# Mutating a minibinder against a four helix bundle protein

The target was a four helix bundle protein from the Bacteroidota/Chlorobiota group.

Target sequence: MLHNFKNLTVWQKARALAVEVYKHSADFPSEERFGLAAQMRKAAVSIPSNIAEGCGRDTDKALIYFLDIGIGSSCELETQVLLASDLDFLSTTHAYALQENIEEVRRMLIGFRKSLNSKKLNS

Starting binder: MIKRIKAYAYREDGTSKEFSFEAEEDEVEEEVAKRARELGKFKSVMFYDLDSLDPEDVEVIEL

Backbone model:
């Protein structure tokens, strides 16, 4: 079953989260351009990208597979946000806001996955 | 026990409305459904306890 990913609230929030990661990593030390900043941006972009790719597939099983990748990327990104905060690259306020956004997106991905598994068990 | 709940009511096309509220644990599911129906015609609601440390602690109900 194909989904119109642009309508999905989780995709919209994941897209916005990726933009925030770019904004808040822009002032990292220049030596981090190919280091932590690049890693955070890659993980952040991966979340909405995997949601969209899963929606482009023709089965719920394929969609679940890509949602699981997105969930993993959200954990990776959270780790990197905590590291950036530990290194004083992110203010406490910005790190907290990013963490809340990441957790929300992760919960939505898990909920989406659960709804797809429930349909499979019942159908 | 009073729970702080975040919820997302979904339409058939995947669009949603989000809302939050506090309720007694044994009243949460009923309150989620009630509030979602007051907001409009939705297919399902996803919700979770804002204070839960378990990311798998997410529930989905059909309306």
């Amino acid at each position: 079953m194909l989904h119109n990913f642009k309508n999905l609230t989780v995709w919209q929030k994941a897209r916005a989260l990726a933009v925030e990661v770019y904004k808040h990593s822009a002032d990292f030390p220049s030596e981090e351009r190919f280091g932590l900043a690049a890693q955070m941006r890659k993980a952040a972009v991966s979340i909405p990208s995997n949601i969209a790719e899963g929606c482009g597939r023709d089965t719920d099983k394929a969609l679940i597979y890509f949602l699981d990748i997105g969930i993993g990327s959200s954990c990776e990104l959270e780790t990197q946000v905590l590291l950036a905060s530990d290194l004083d690259f992110l203010s406490t306020t910005h790190a907290y806001a990013l963490q809340e956004n990441i957790e929300e997106v992760r919960r939505m991905l898990i909920g989406f996955r659960k709804s797809l598994n429930s349909k499979k068990l019942n159908s | 026990m009073i729970k702080r709940i975040k919820a997302y009511a979904y339409r058939e096309d995947g669009t949603s409305k989000e809302f939050s509220f506090e309720a007694e644990e044994d009243e949460v599911e009923e309150e989620v459904a009630k509030r979602a129906r007051e907001l409009g015609k939705f297919k399902s609601v996803m919700f979770y306890d804002l204070d839960s440390l378990d990311p798998e602690d997410v529930e989905v109900i059909e309306l």

All structures and binding outcomes here were computed, not measured.

## Y48->R

The first mutant put arginine in place of binder Y48, a third-strand residue resting against target R107. With Y48->R, the binder likely ranked far below the starting design. No reliable bound structure emerged, plausibly because the new positive charge repelled R107.

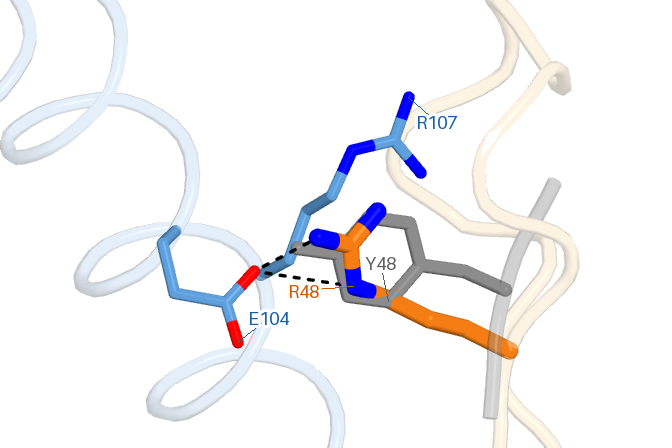
Y48->R beside target E104 and R107, with the old side chain gray, the new one orange and target residues blue. Here and below, any dashes link polar atoms that lie close in one sampled model; the description keeps to bonds found in a majority of the models.

## M46->G

On the same strand, binder M46 lay against target R107, M108 and G111. The predicted verdict on M46->G was reduced binding. The mutant could not be placed with confidence, perhaps because glycine left that patch of helix uncovered.

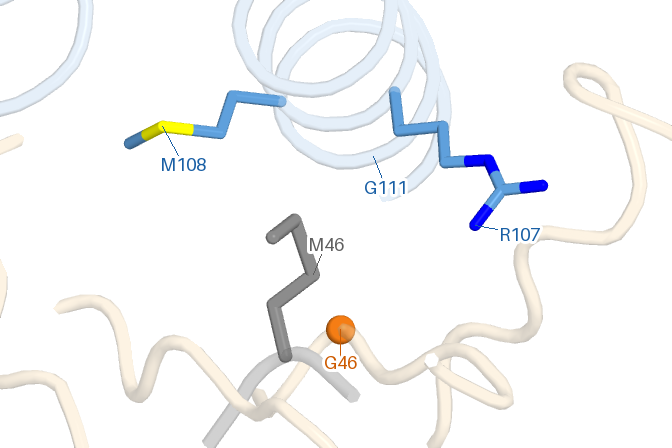
M46->G with target R107, M108 and G111.

## P55->Y/V58->Q

In a binder loop, P55 grazed target R106, R107 and I110, while V58 nestled against R107 and I110 and made a backbone hydrogen bond to K114. With P55->Y/V58->Q, predicted affinity worsened. The binding geometry was uncertain, and neither mutation could be blamed individually.

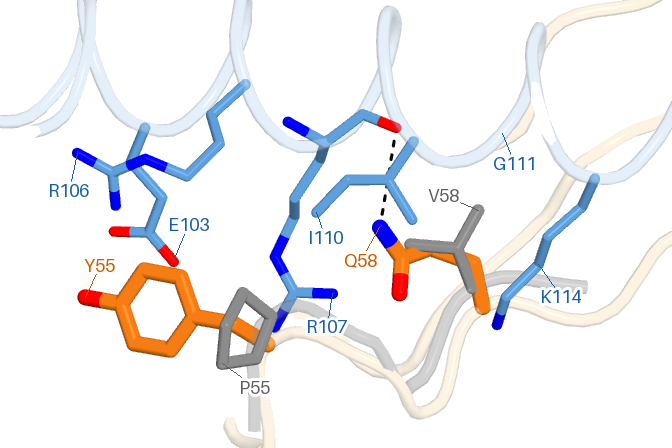
P55->Y/V58->Q with target E103, R106, R107, I110, G111 and K114.

## V58->E

Next, binder V58 alone became glutamate, changing the side chain that met target R107 and I110. Once V58->E was in place, the binder was expected to hold the target far more loosely. No convincing complex formed. Despite the positive charges nearby, this spot seemed to need nonpolar packing.

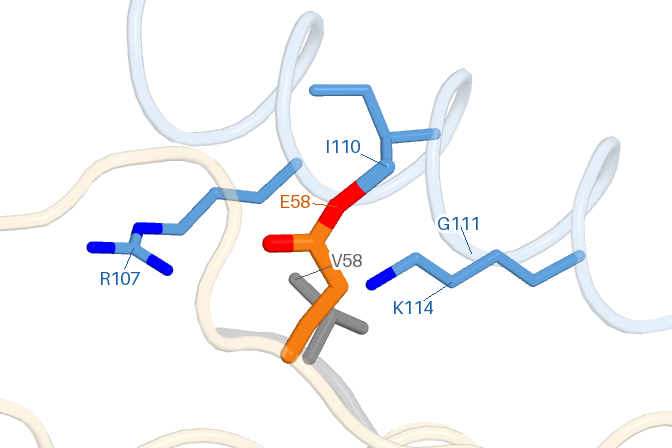
V58->E with target R107, I110, G111 and K114.

## Y8->V

Binder Y8, on the first strand, touched target E104 and M108 and hydrogen-bonded to E104. With Y8->V, the binder likely ranked below the current lead, still the starting design. Its placement was unresolved, and valine was probably too short to replace the ring's contacts.

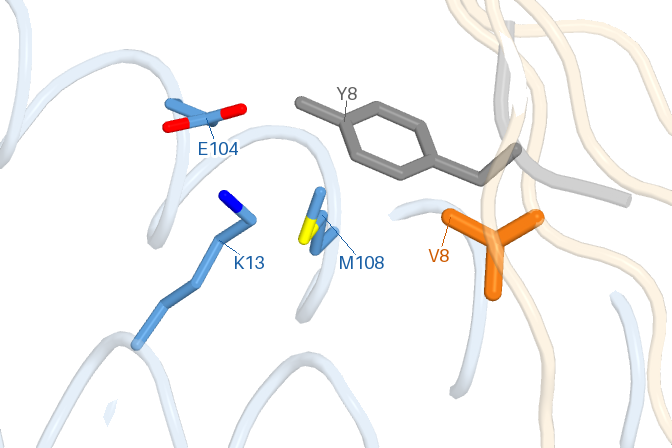
Y8->V with target K13, E104 and M108.

## T15->S

On the second strand, binder T15 leaned against target N7. The computed verdict on T15->S was improved binding, and this mutant became the current lead.

S15 formed a backbone-to-backbone hydrogen bond with N7, and binder S16 gained a backbone hydrogen bond to target T9. Removing threonine's methyl group may have let the strand settle closer.

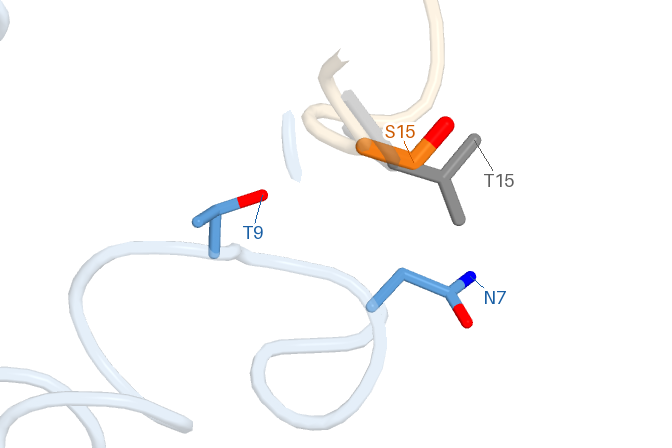
T15->S with target N7 and T9.

## S16->A

Binder S16 now hydrogen-bonded to target T9 through both side chain and backbone. With S16->A, predicted affinity improved, so A16 joined S15 in the current lead.

Alanine kept the backbone bond and tucked against T9, while binder G14 gained a backbone-to-backbone bond with that same residue. A close fit apparently mattered more than serine's hydroxyl.

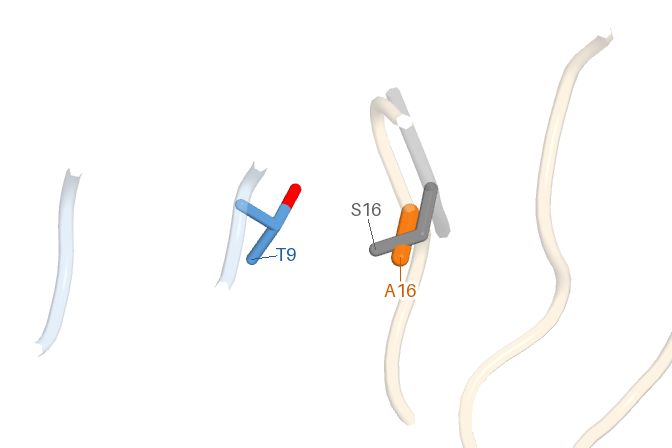
S16->A with target T9.

## S15->T/S52->Y

This mutant changed binder S15, whose backbone paired with that of target N7, and loop residue S52, which made a backbone hydrogen bond to target R107. Once both mutations were made, modelled binding was far looser.

There was no dependable complex to inspect. Restoring threonine may have undone the earlier gain, and tyrosine may have crowded the loop, but their shares of the loss were unclear.

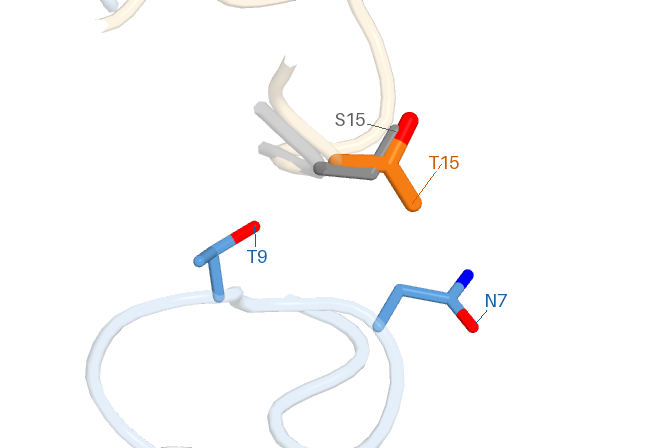
S15->T with target N7 and T9.

## M46->Q

Glutamine, similar in length but polar, replaced binder M46 over target R107, M108 and G111. With M46->Q, the binder likely ranked below the current lead.

Q46 still touched G111 and hydrogen-bonded to the backbone of R107. However, its packing against R107 and M108 disappeared, as did binder D57's backbone bond to R107. Together with the glycine result, this suggested a need for nonpolar bulk.

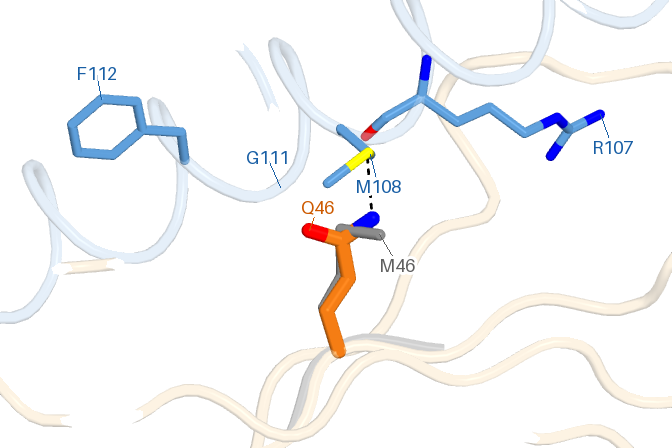
M46->Q with target R107, M108, G111 and F112.

## G14->Q/P55->W

Binder G14 shared a backbone hydrogen bond with target T9, and binder P55 skimmed target R106, R107 and I110. The predicted verdict on G14->Q/P55->W was greatly reduced binding.

Q14 instead touched target L8, and W55 met target C75 and R106. The binder also lost S15's backbone bond to N7, A16's packing against T9 and D57's backbone bond to R107. The larger side chains may have dislodged both regions, though neither mutation was tested alone.

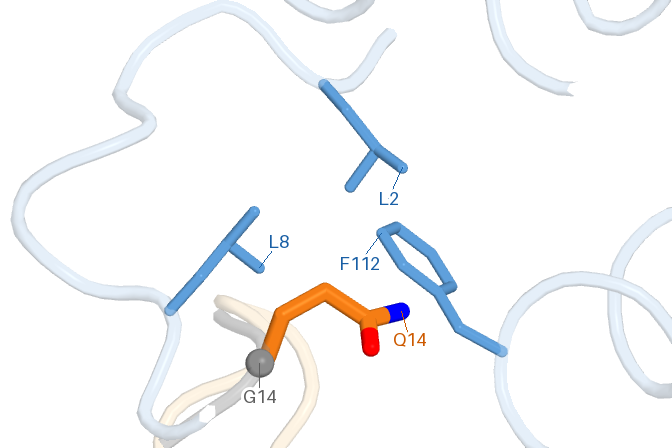
G14->Q with target L2, L8 and F112.

## Y48->W

Binder Y48, lying against target R107, was exchanged for a larger aromatic. With Y48->W, predicted affinity was roughly maintained, and the current lead kept tyrosine.

W48 reached target E104 and M108 as well as R107. Binder Y8 picked up target T9 and K13, and binder V58 picked up G111, but M46 lost touch with R107. The broader contact brought no evident benefit.

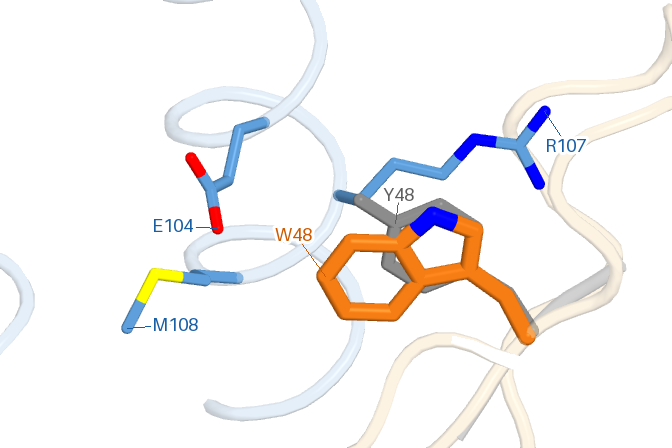
Y48->W with target E104, R107 and M108.

## E18->G

Binder E18, on the second strand, formed a salt bridge with target K13 but also sat near the like-charged target E104. Once E18->G was introduced, the binder was predicted to bind more loosely.

Glycine made no lasting target contact, although binder Y8 now touched K13. Losing the salt bridge, and perhaps some strand rigidity, probably outweighed any relief from repulsion.

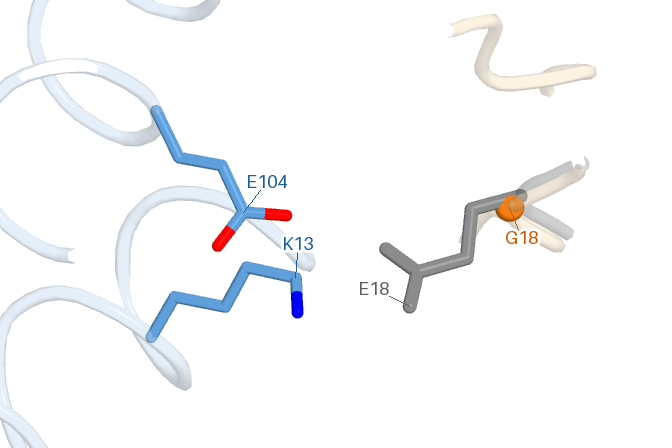
E18->G with target K13 and E104.

## A16->I

Binder A16 sat against target T9 and made a backbone hydrogen bond to it. With A16->I, the binder likely ranked far below the current lead. No clear binding arrangement emerged. Branched isoleucine was probably too large for a space that accepted serine and alanine.

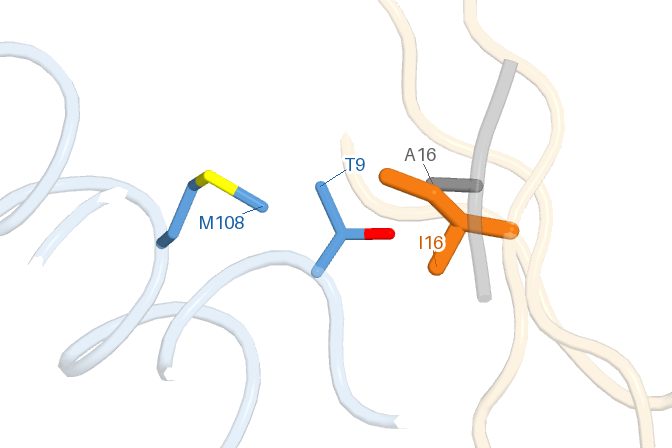
A16->I with target T9 and M108.

## D13->L

In the current lead, binder loop residue D13 rested against target N7. The computed verdict on D13->L was reduced binding. L13 contacted target F112 instead, suggesting that leucine drew the loop toward a hydrophobic partner at the expense of its fit beside N7.

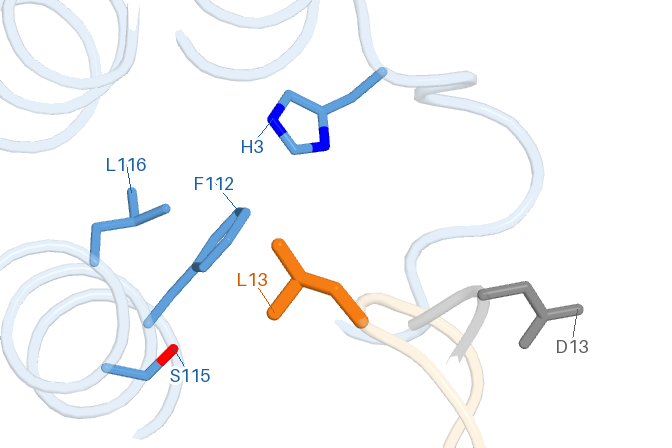
D13->L with target H3, F112, S115 and L116, with the previous binder overlaid on the new pose.

## Y8->F/P55->A

Binder Y8 lay against target E104 and M108, with a hydrogen bond to E104, while binder P55 only brushed target R106, R107 and I110. With Y8->F/P55->A, predicted affinity improved, and both mutations entered the current lead.

F8 gave up the hydrogen bond but kept the packing and added target K13. A55 made the same faint contacts as proline. That pointed toward position 8, though this double mutant could not settle the credit.

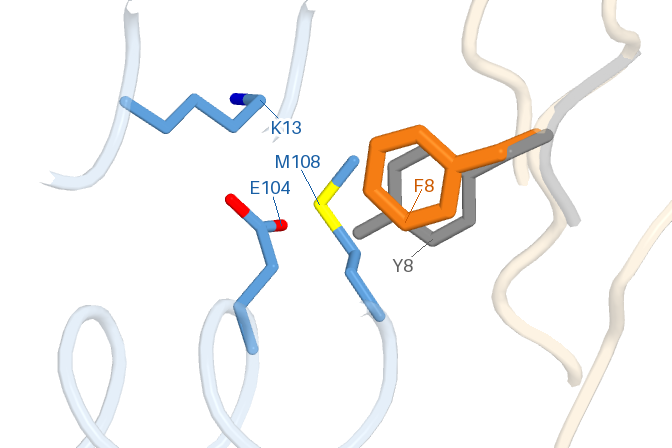
Y8->F with target K13, E104 and M108.

## Y48->W

Binder Y48, still against target R107, was again changed to tryptophan. Once Y48->W was added, the binder was expected to bind about as before, and tyrosine stayed.

W48 again spanned target E104, R107 and M108, while binder D57 lost its backbone bond to R107. In both backgrounds, the bigger ring's gains may have been offset by a neighbor's lost contact with R107.

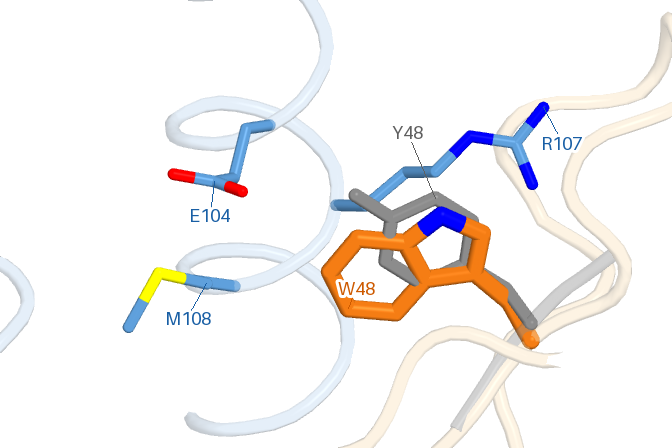
Y48->W with target E104, R107 and M108.

## A55->P

Binder A55, in glancing contact with target R106, R107 and I110, was returned to proline. With A55->P, the binder likely ranked alongside the current lead, which kept alanine.

Proline touched the same residues just as lightly. Because this mutant retained F8, it implied that Y8->F had supplied the earlier gain, perhaps because the ring packed better without its hydroxyl.

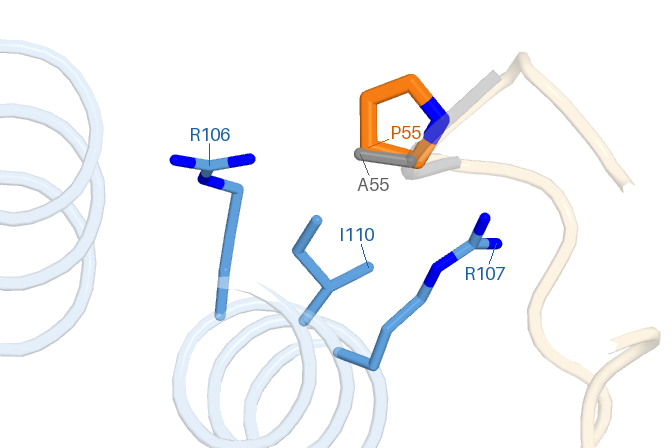
A55->P with target R106, R107 and I110.

## What this target wants from a binder

The best design carried Y8->F/T15->S/S16->A/P55->A. It had a confidently modelled interface and was predicted to bind far better than the start.

Final binder: MIKRIKAFAYREDGSAKEFSFEAEEDEVEEEVAKRARELGKFKSVMFYDLDSLDAEDVEVIEL

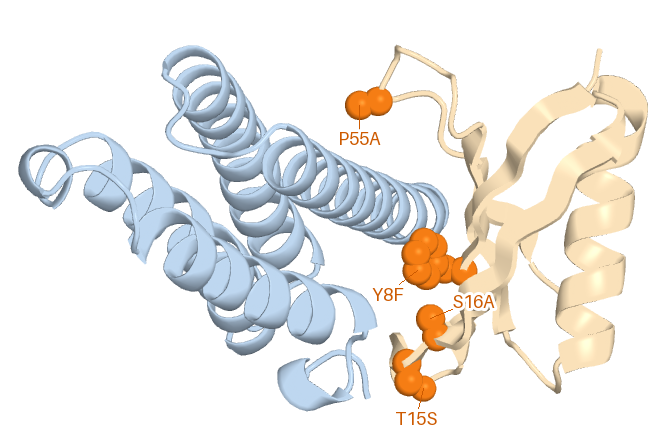
The final complex, with the target pale blue, the binder pale orange and side chains that differ from the start as orange spheres.

The predictions favored nonpolar packing along the target helix bearing E104, R107, M108, I110 and G111. On the binder, that meant phenylalanine at 8, methionine at 46, tyrosine or tryptophan at 48, and valine at 58. Binder S52, D54 and D57 also held target R107 through backbone hydrogen bonds, while position 55 accepted either alanine or proline.

Beside target N7 and T9, the predictions favored small residues that allowed backbone hydrogen bonding: binder G14, S15 and A16, preceded by aspartate rather than leucine at 13. They also favored keeping binder E18 paired with target K13. Salt bridges from binder K6 to target E104 and binder E56 to target R113 were present in the final design but never tested.

The changes to avoid, by these predictions, were bulk at binder position 16, arginine at 48, polar replacements at 46 or 58, and cutting back to valine at 8 or glycine at 18 or 46.